Mutating a nanobody against a Commensalibacter tRNA-binding protein

The target was a tRNA-binding protein from Commensalibacter, possibly a single domain of it.

Target sequence: MANPSPSFSFDIRAGTIIDATANSSLGSYLLKVNFGSIIGIRTCVLHTAPHIRAESLLEKHVCAIINFPEYKKNIKTLNTILLCMPDTHGHYVPIQPDHCIPNGGSLFS

Starting nanobody, numbered sequentially along the chain: QVQLQESGGGLVQPGGSLRLSCAASGTIFSLIYMGWYRQAPGKERELVASIVGPAGADYAESVEGRFTISRDNVKNTLYLQMNSLKPEDTAMYYCRDLLTGSWGQGTQVTVSS

Co-folded model of the target and the binder:
Amino acid sequence: MANPSPSFSFDIRAGTIIDATANSSLGSYLLKVNFGSIIGIRTCVLHTAPHIRAESLLEKHVCAIINFPEYKKNIKTLNTILLCMPDTHGHYVPIQPDHCIPNGGSLFS
Amino acid sequence: QVQLQESGGGLVQPGGSLRLSCAASGTIFSLIYMGWYRQAPGKERELVASIVGPAGADYAESVEGRFTISRDNVKNTLYLQMNSLKPEDTAMYYCRDLLTGSWGQGTQVTVSS
Repeated sequence: MANPSPSFSFDIRAGTIIDATANSSLGSYLLKVNFGSIIGIRTCVLHTAPHIRAESLLEKHVCAIINFPEYKKNIKTLNTILLCMPDTHGHYVPIQPDHCIPNGGSLFS
Repeated sequence: QVQLQESGGGLVQPGGSLRLSCAASGTIFSLIYMGWYRQAPGKERELVASIVGPAGADYAESVEGRFTISRDNVKNTLYLQMNSLKPEDTAMYYCRDLLTGSWGQGTQVTVSS
């Protein structure tokens, strides 16, 4: 019997956005997210609504996959993806914990 | 197993447009990290466009501004809108699930006058 395709298991962690800068277009941000001392600070790219200002992203608590396969975006190599849902216009809105979660807090299965 | 099926290829004149589709069938799969590749006769398969969730799309220089990758989460379908087509865009086009490495079977695009 041929082996099935390997399943992948996402490692999902809570973190805090500590930096947000315009990337390449309106509503596109290069984010730095603090996932605590063990995981460290990771870079994420977010396309969101064009009216969202960088300042409004700072200090938001977010969830992200920290073990995503390496991918390139604007010549950077990244391995972290924010958990998001698209709004009615297709702009991504980050998922946030209801309550404060320590940076690096993990999603149990 | 994830199964991917491309459609929408065909013969078109230079300057024309086509929209390719890639539908998932047989299983539920994530469209988080998807790509379109193409292979012209005698050449290696090359990545044309990719999309990775909220990080958005990335394009090869040769198609930037003319091609748009997108997905429909309701239909579990990946699209490639190809505008301003040129003879050098002639190739077999494949979708790929970049998380699993799975390929579709391909759809032929031919641009000639």

All structures and effects on binding described here were computed, not measured.

With G53S in its CDR2, the binder was predicted to bind the target about as before. G53 had only grazed the target's Y92, whereas serine packed against that ring and hydrogen bonded to it. Elsewhere, binder Y33 gained a hydrogen bond to the backbone of target E70, and binder P54 reached target L46 and L82. These additions brought no clear advantage, so the starting design remained the reference, the best design so far and the basis for the next variant.

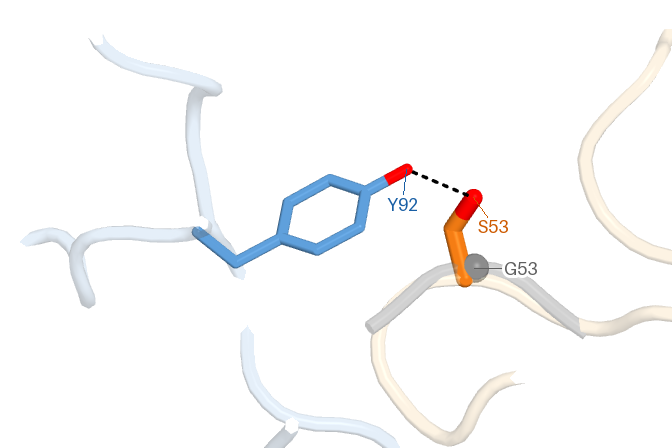
G53S beside target Y92, with the old side chain in gray, the new one in orange and target residues in blue. These views use one predicted model apiece and draw its polar contacts as dashes; the discussion ignores those that don't recur across predictions.

D58T, also in CDR2, appeared detrimental to predicted binding. D58 had made only glancing contact with target K73, yet the threonine variant could not be placed on the target with confidence. A negative charge may be useful near this lysine, although so faint a contact did not explain the result. The reference kept D58.

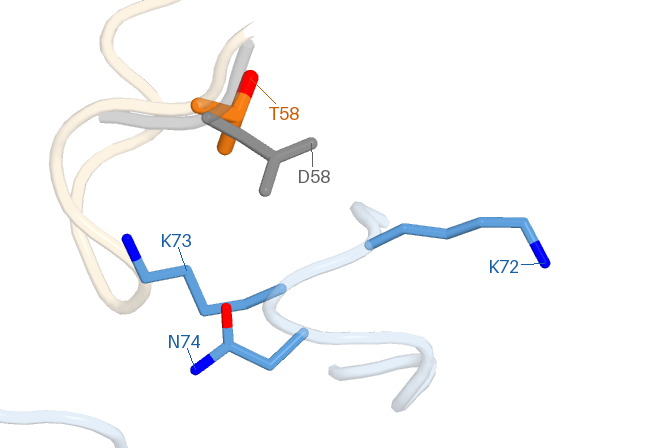
D58T laid onto the earlier design's pose, with target K72, K73 and N74.

For the variant combining P54N and G56I, modelled engagement of the target intensified. P54 had packed against target I81, C84 and Y92 and shared a backbone hydrogen bond with H47. Asparagine kept C84 and Y92 and hydrogen bonded to the backbone of L82 instead. G56 had scarcely reached target H47 and K73, while isoleucine lay against V45 and K73, both on strands.

Binder A55 lost its backbone hydrogen bond to target K73, and framework R71 lost its bond to target Y92. The new polar bond and greasy packing plausibly outweighed these losses, though neither mutation could be credited alone. Both entered the reference.

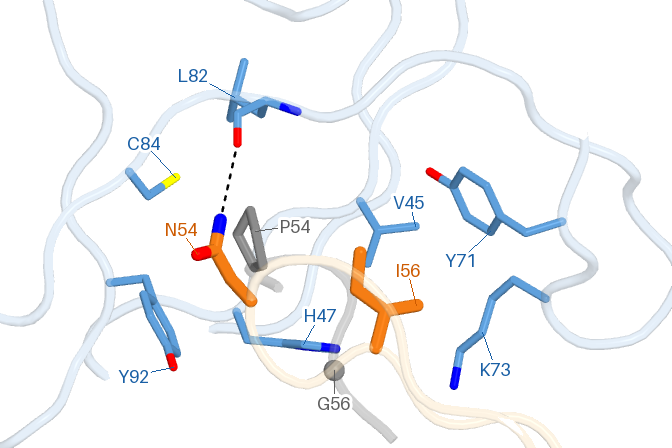
P54N and G56I among target V45, H47, K73, L82, C84 and Y92.

When I32L in CDR1 and L99R in CDR3 were made together, predicted recognition of the target deteriorated. Leucine at 32 touched target F10 and F68, just as isoleucine had. L99 had rested on target F8 and P69, but arginine touched only F10. A charged side chain may have suited these nonpolar loop residues poorly, although I32L could also have contributed. Neither was kept.

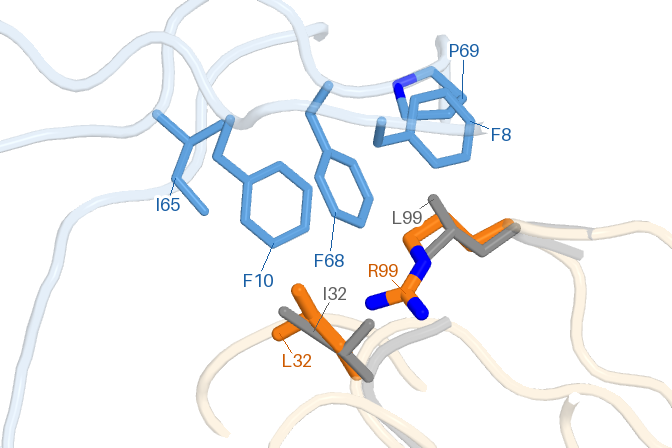
L99R and I32L near target F8, F10, F68 and P69.

After Y33S in CDR1, computed binding deteriorated sharply. Y33 had packed against target F68 and Y71 and hydrogen bonded to the backbone of E70. With serine, no reliable binding arrangement emerged. Serine retains a hydroxyl but has neither the ring nor the reach of tyrosine, so a large packing surface was probably needed here. The mutation was discarded.

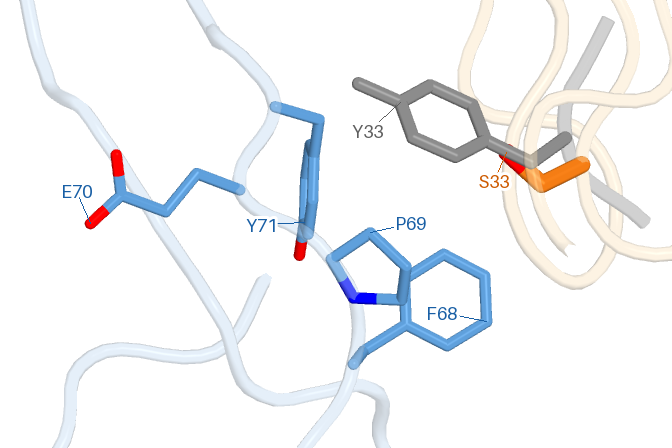
Y33S with target F68, P69, E70 and Y71.

Carrying Y33M, the binder was expected to bind less readily. Methionine touched target F68 and P69 but gave up Y71 and the hydrogen bond to E70, and binder A57 lost its backbone hydrogen bond to target K73. A flexible hydrophobic chain seemed only a partial substitute for a flat ring against the target's aromatic residues. Y33 stayed.

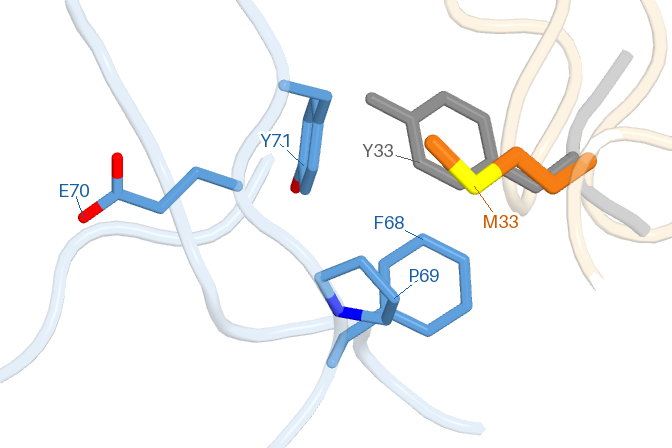
Y33M beside target F68, P69, E70 and Y71.

F29I with Y33F, both in CDR1, appeared inconsequential for predicted binding. F29 had packed against target F10, whereas isoleucine found no lasting contact. Phenylalanine at 33 preserved the packing on target F68 and Y71 without the hydrogen bond to E70. This suggested that the ring mattered more than the hydroxyl, and that the contact from F29 was dispensable. The reference was unchanged.

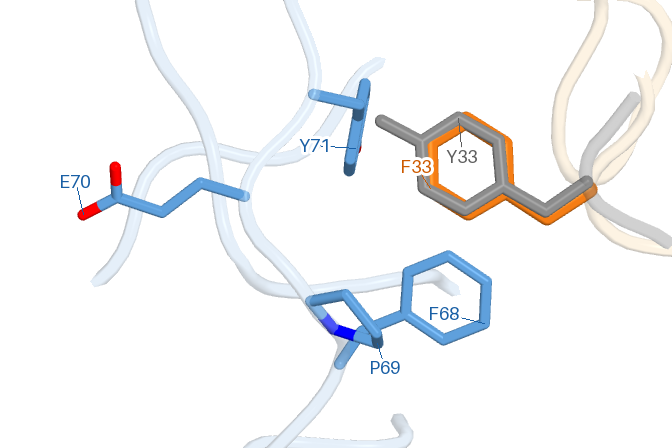
Y33F with target F68, P69, E70 and Y71.

With I56R and D58Y, modelled engagement waned greatly. In the reference, I56 lay on target V45 and K73, while D58 now packed against K72 and K73 and hydrogen bonded to the backbone of N74. The variant had no dependable placement. Adding a positive charge and removing a negative one beside these lysines may have been unfavorable, as may the extra bulk. Both mutations were dropped.

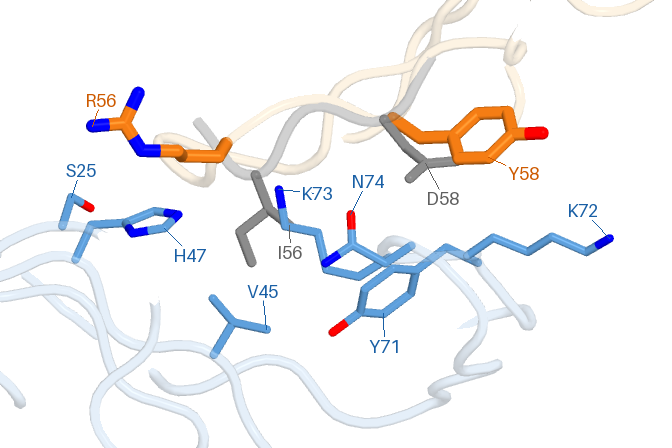
I56R and D58Y laid onto the earlier design's pose, with target V45, K72, K73 and N74.

When Y33W was paired with A57D, predicted recognition continued essentially unaltered. Tryptophan covered target F68, P69 and Y71 but lacked tyrosine's hydrogen bond to E70, again consistent with a preference for a ring. Aspartate at 57 kept alanine's backbone hydrogen bond to target K73 and added a salt bridge with it. Exposed salt bridges often contribute little because water competes for both charges, though the two mutations might also have offset each other. Neither was adopted.

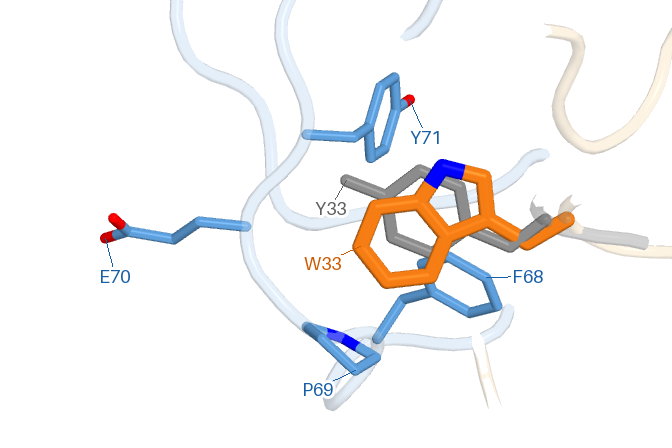
Y33W against target F68, P69, E70 and Y71.

After G53L, computed binding improved. Glycine had only brushed target I81 in the reference, and leucine packed against that loop residue, while binder F29 lost its contact with target F10. Since serine at 53 had made little difference in the starting design, the gain probably came from a larger nonpolar side chain meeting a nonpolar partner. G53L joined the reference.

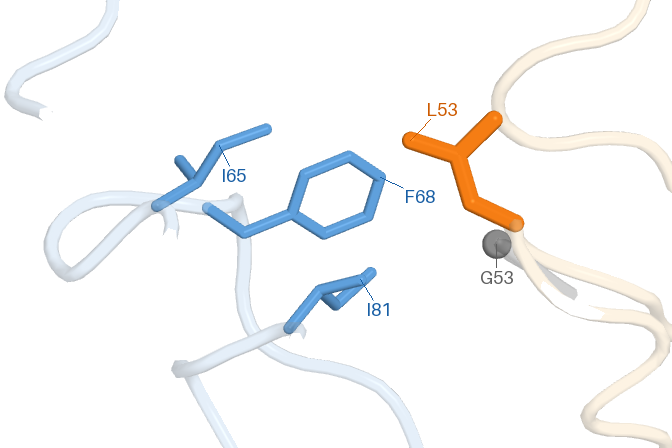
G53L near target I65, F68 and I81.

Given I28R in CDR1 and A55L in CDR2, the binder was predicted to bind far less readily. Position 28 had no persistent target contact before or after, and leucine at 55 packed on target Y92 as alanine had. Around them, binder Y33 lost target P69 and traded its hydrogen bond to the E70 backbone for one to the K72 backbone. Binder L53 left target I81, and I56 gained target Y71. The larger residue at 55 may have shifted the interface, but a role for I28R could not be excluded. Both were rejected.

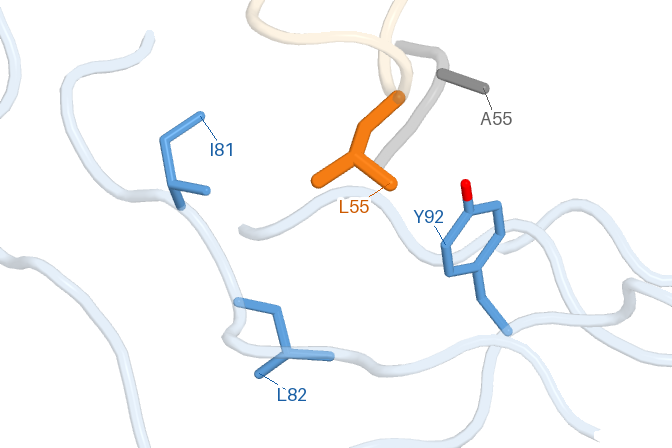
A55L with target I81, L82 and Y92.

F29Y with D58N appeared strongly detrimental to predicted binding. F29 no longer held a stable contact in the reference, whereas D58 lay against target K72 and K73 and bonded to the backbone of N74. The variant yielded no trustworthy complex. Asparagine is close to aspartate in shape but uncharged, so this result, like the earlier replacements at 58, suggested that the charge mattered. F29Y was not tested separately, and neither mutation was retained.

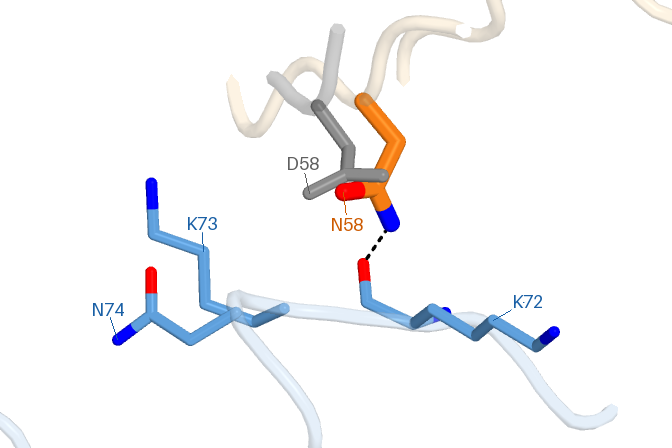
D58N beside target K72, K73 and N74.

For the CDR3 variant with L98F and L99M, modelled engagement intensified. Neither leucine nor phenylalanine at 98 touched the target consistently. L99 had reached only target P69 in the reference, while methionine spread across F8, F10 and P69. Its long, flexible, uncharged chain may have fitted this patch better than branched leucine or charged arginine, although L98F could have helped indirectly. Both were carried into the reference.

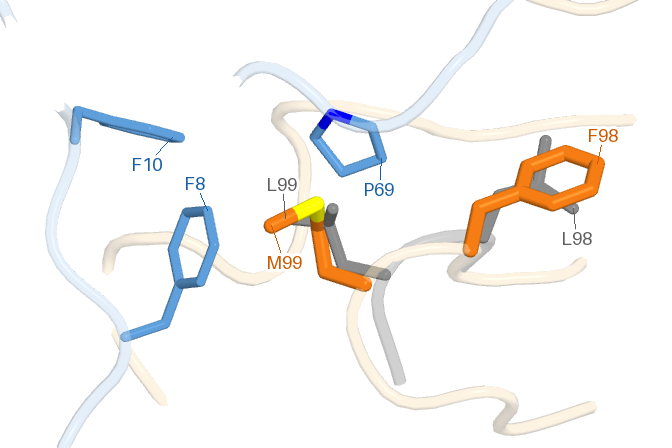
L99M and L98F with target F8, F10 and P69.

When I32L and I56K were combined, predicted recognition deteriorated severely. L32 preserved the packing on target F10 and F68. Lysine at 56 abandoned isoleucine's packing on target V45 and K73, lying against L26 and H47 and making a backbone hydrogen bond to K73.

Binder A55 gained packing on target K73, D58 formed a salt bridge with that lysine, and M99 reached target F68. However, binder Y33 lost target P69 and its bond to E70, and V52 lost target I81. The new contacts may have reflected a poorer seating of the whole binder, and the reference stood.

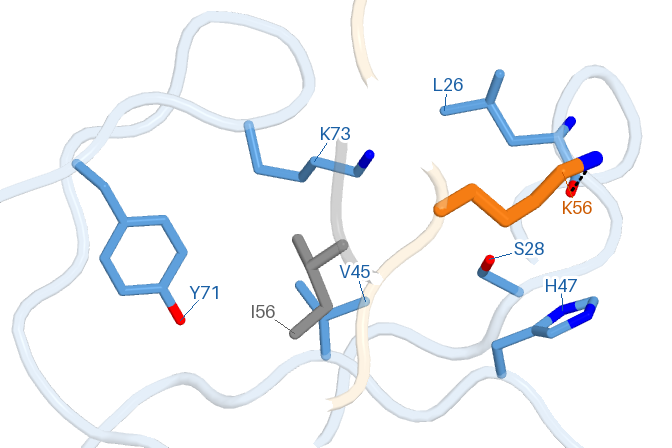
I56K among target L26, V45, H47, Y71 and K73.

After I32L with I56A, computed binding deteriorated greatly. I32 had lain on target F10 and F68, and I56 on V45 and K73, but the variant could not be positioned reliably. Alanine was probably too short to cover V45 and the hydrocarbon stem of K73. I32L again clouded the attribution, and both isoleucines stayed.

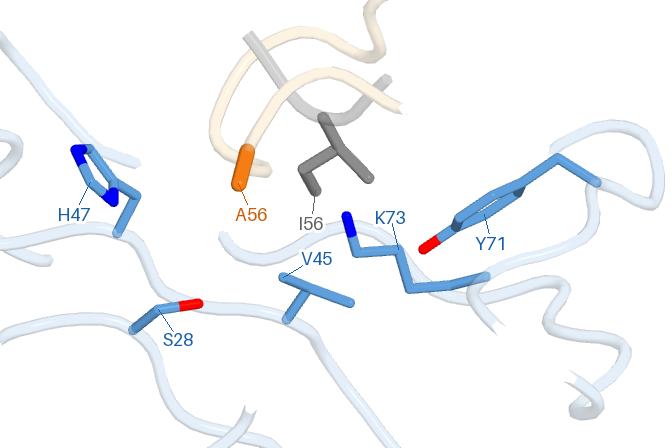
I56A near target V45, H47, Y71 and K73.

With Y33W and N54M, the binder was expected to bind much less readily. Y33 had spanned target F68 through Y71 and bonded to the E70 backbone, while N54 had packed on C84 and Y92 and bonded to the L82 backbone. No convincing complex was obtained. Tryptophan had been tolerated in an earlier setting, so suspicion fell on methionine, which lacks asparagine's hydrogen-bonding amide, or on the combination. Neither was kept.

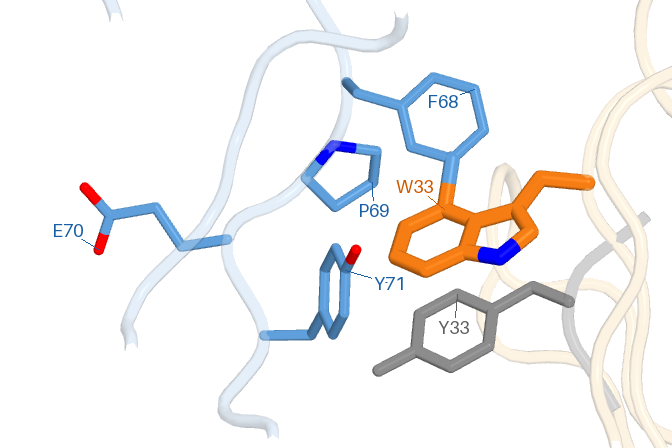
Y33W beside target F68, P69, E70 and Y71.

Y33F with N54S appeared highly detrimental to predicted binding. F33 still packed on target F68, P69 and Y71 but lost E70. The shorter serine at 54 lost target L82 and C84 and only skimmed Y92. Binder L53 also came off target I81, and D58 stopped packing on target K73. As phenylalanine had been tolerated earlier, the likelier cause was losing N54, or losing the hydrogen bonds at 33 and 54 together. The reference was retained.

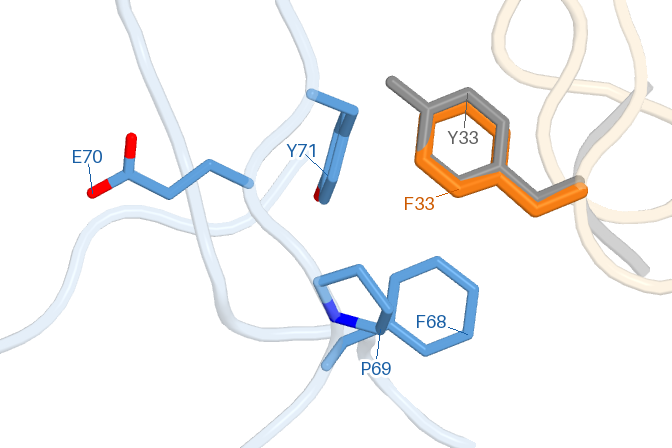
Y33F against target F68, P69, E70 and Y71.

With I28T and I56A, modelled engagement waned drastically. I28 had made no regular contact, whereas I56 had packed against target V45 and K73, and the variant's placement was uncertain. I56A had now fared badly with two different partners, which pointed to the lost packing at 56 without proving it. Both mutations were set aside.

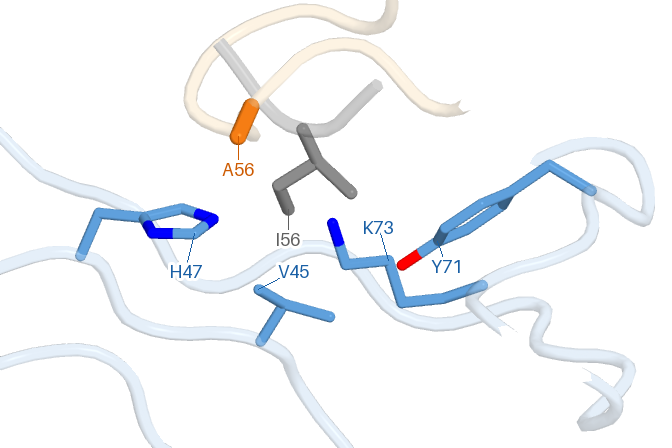
I56A with target V45, H47, Y71 and K73.

The best design overall carried G53L, P54N, G56I, L98F and L99M. It was predicted to bind far better than the starting nanobody, and its interface was modelled with confidence.

Final sequence: QVQLQESGGGLVQPGGSLRLSCAASGTIFSLIYMGWYRQAPGKERELVASIVLNAIADYAESVEGRFTISRDNVKNTLYLQMNSLKPEDTAMYYCRDFMTGSWGQGTQVTVSS

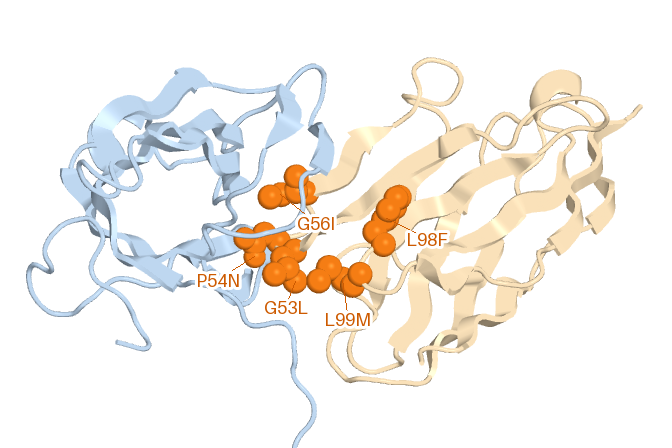
The whole final complex, with the target in pale blue, the binder in pale orange and side chains that differ from the start as orange spheres.

The predictions favored a binder that covered the target's nonpolar patches with well-fitted side chains. In CDR1, position 33 called for an aromatic ring against target F68, P69 and Y71, with tyrosine also bonding to the E70 backbone. Binder I32 lay on target F10 and F68, and M99 in CDR3 covered F8, F10 and P69. F98 accompanied M99 without a contact of its own.

CDR2 carried the rest of the interface. The favored arrangement put binder V52 and L53 on target F68 and I81, with V52 also touching Y71, and N54 against C84 and Y92, its amide suited to bonding with the L82 backbone. It kept a small A55 by target Y92, a branched hydrophobic I56 on V45 and K73, the backbone of A57 bonded to K73, and an acidic D58 beside K72, K73 and N74.

The clearest things to avoid, according to the predictions, were serine or methionine at 33 and threonine at 58. Evidence from paired mutations also argued against other neutral residues at 58, a small or positive residue at 56, serine or methionine at 54, leucine at 32 or 55, and arginine at 99. An added hydrogen bond or salt bridge was no guarantee of better predicted binding, particularly when existing packing was disturbed.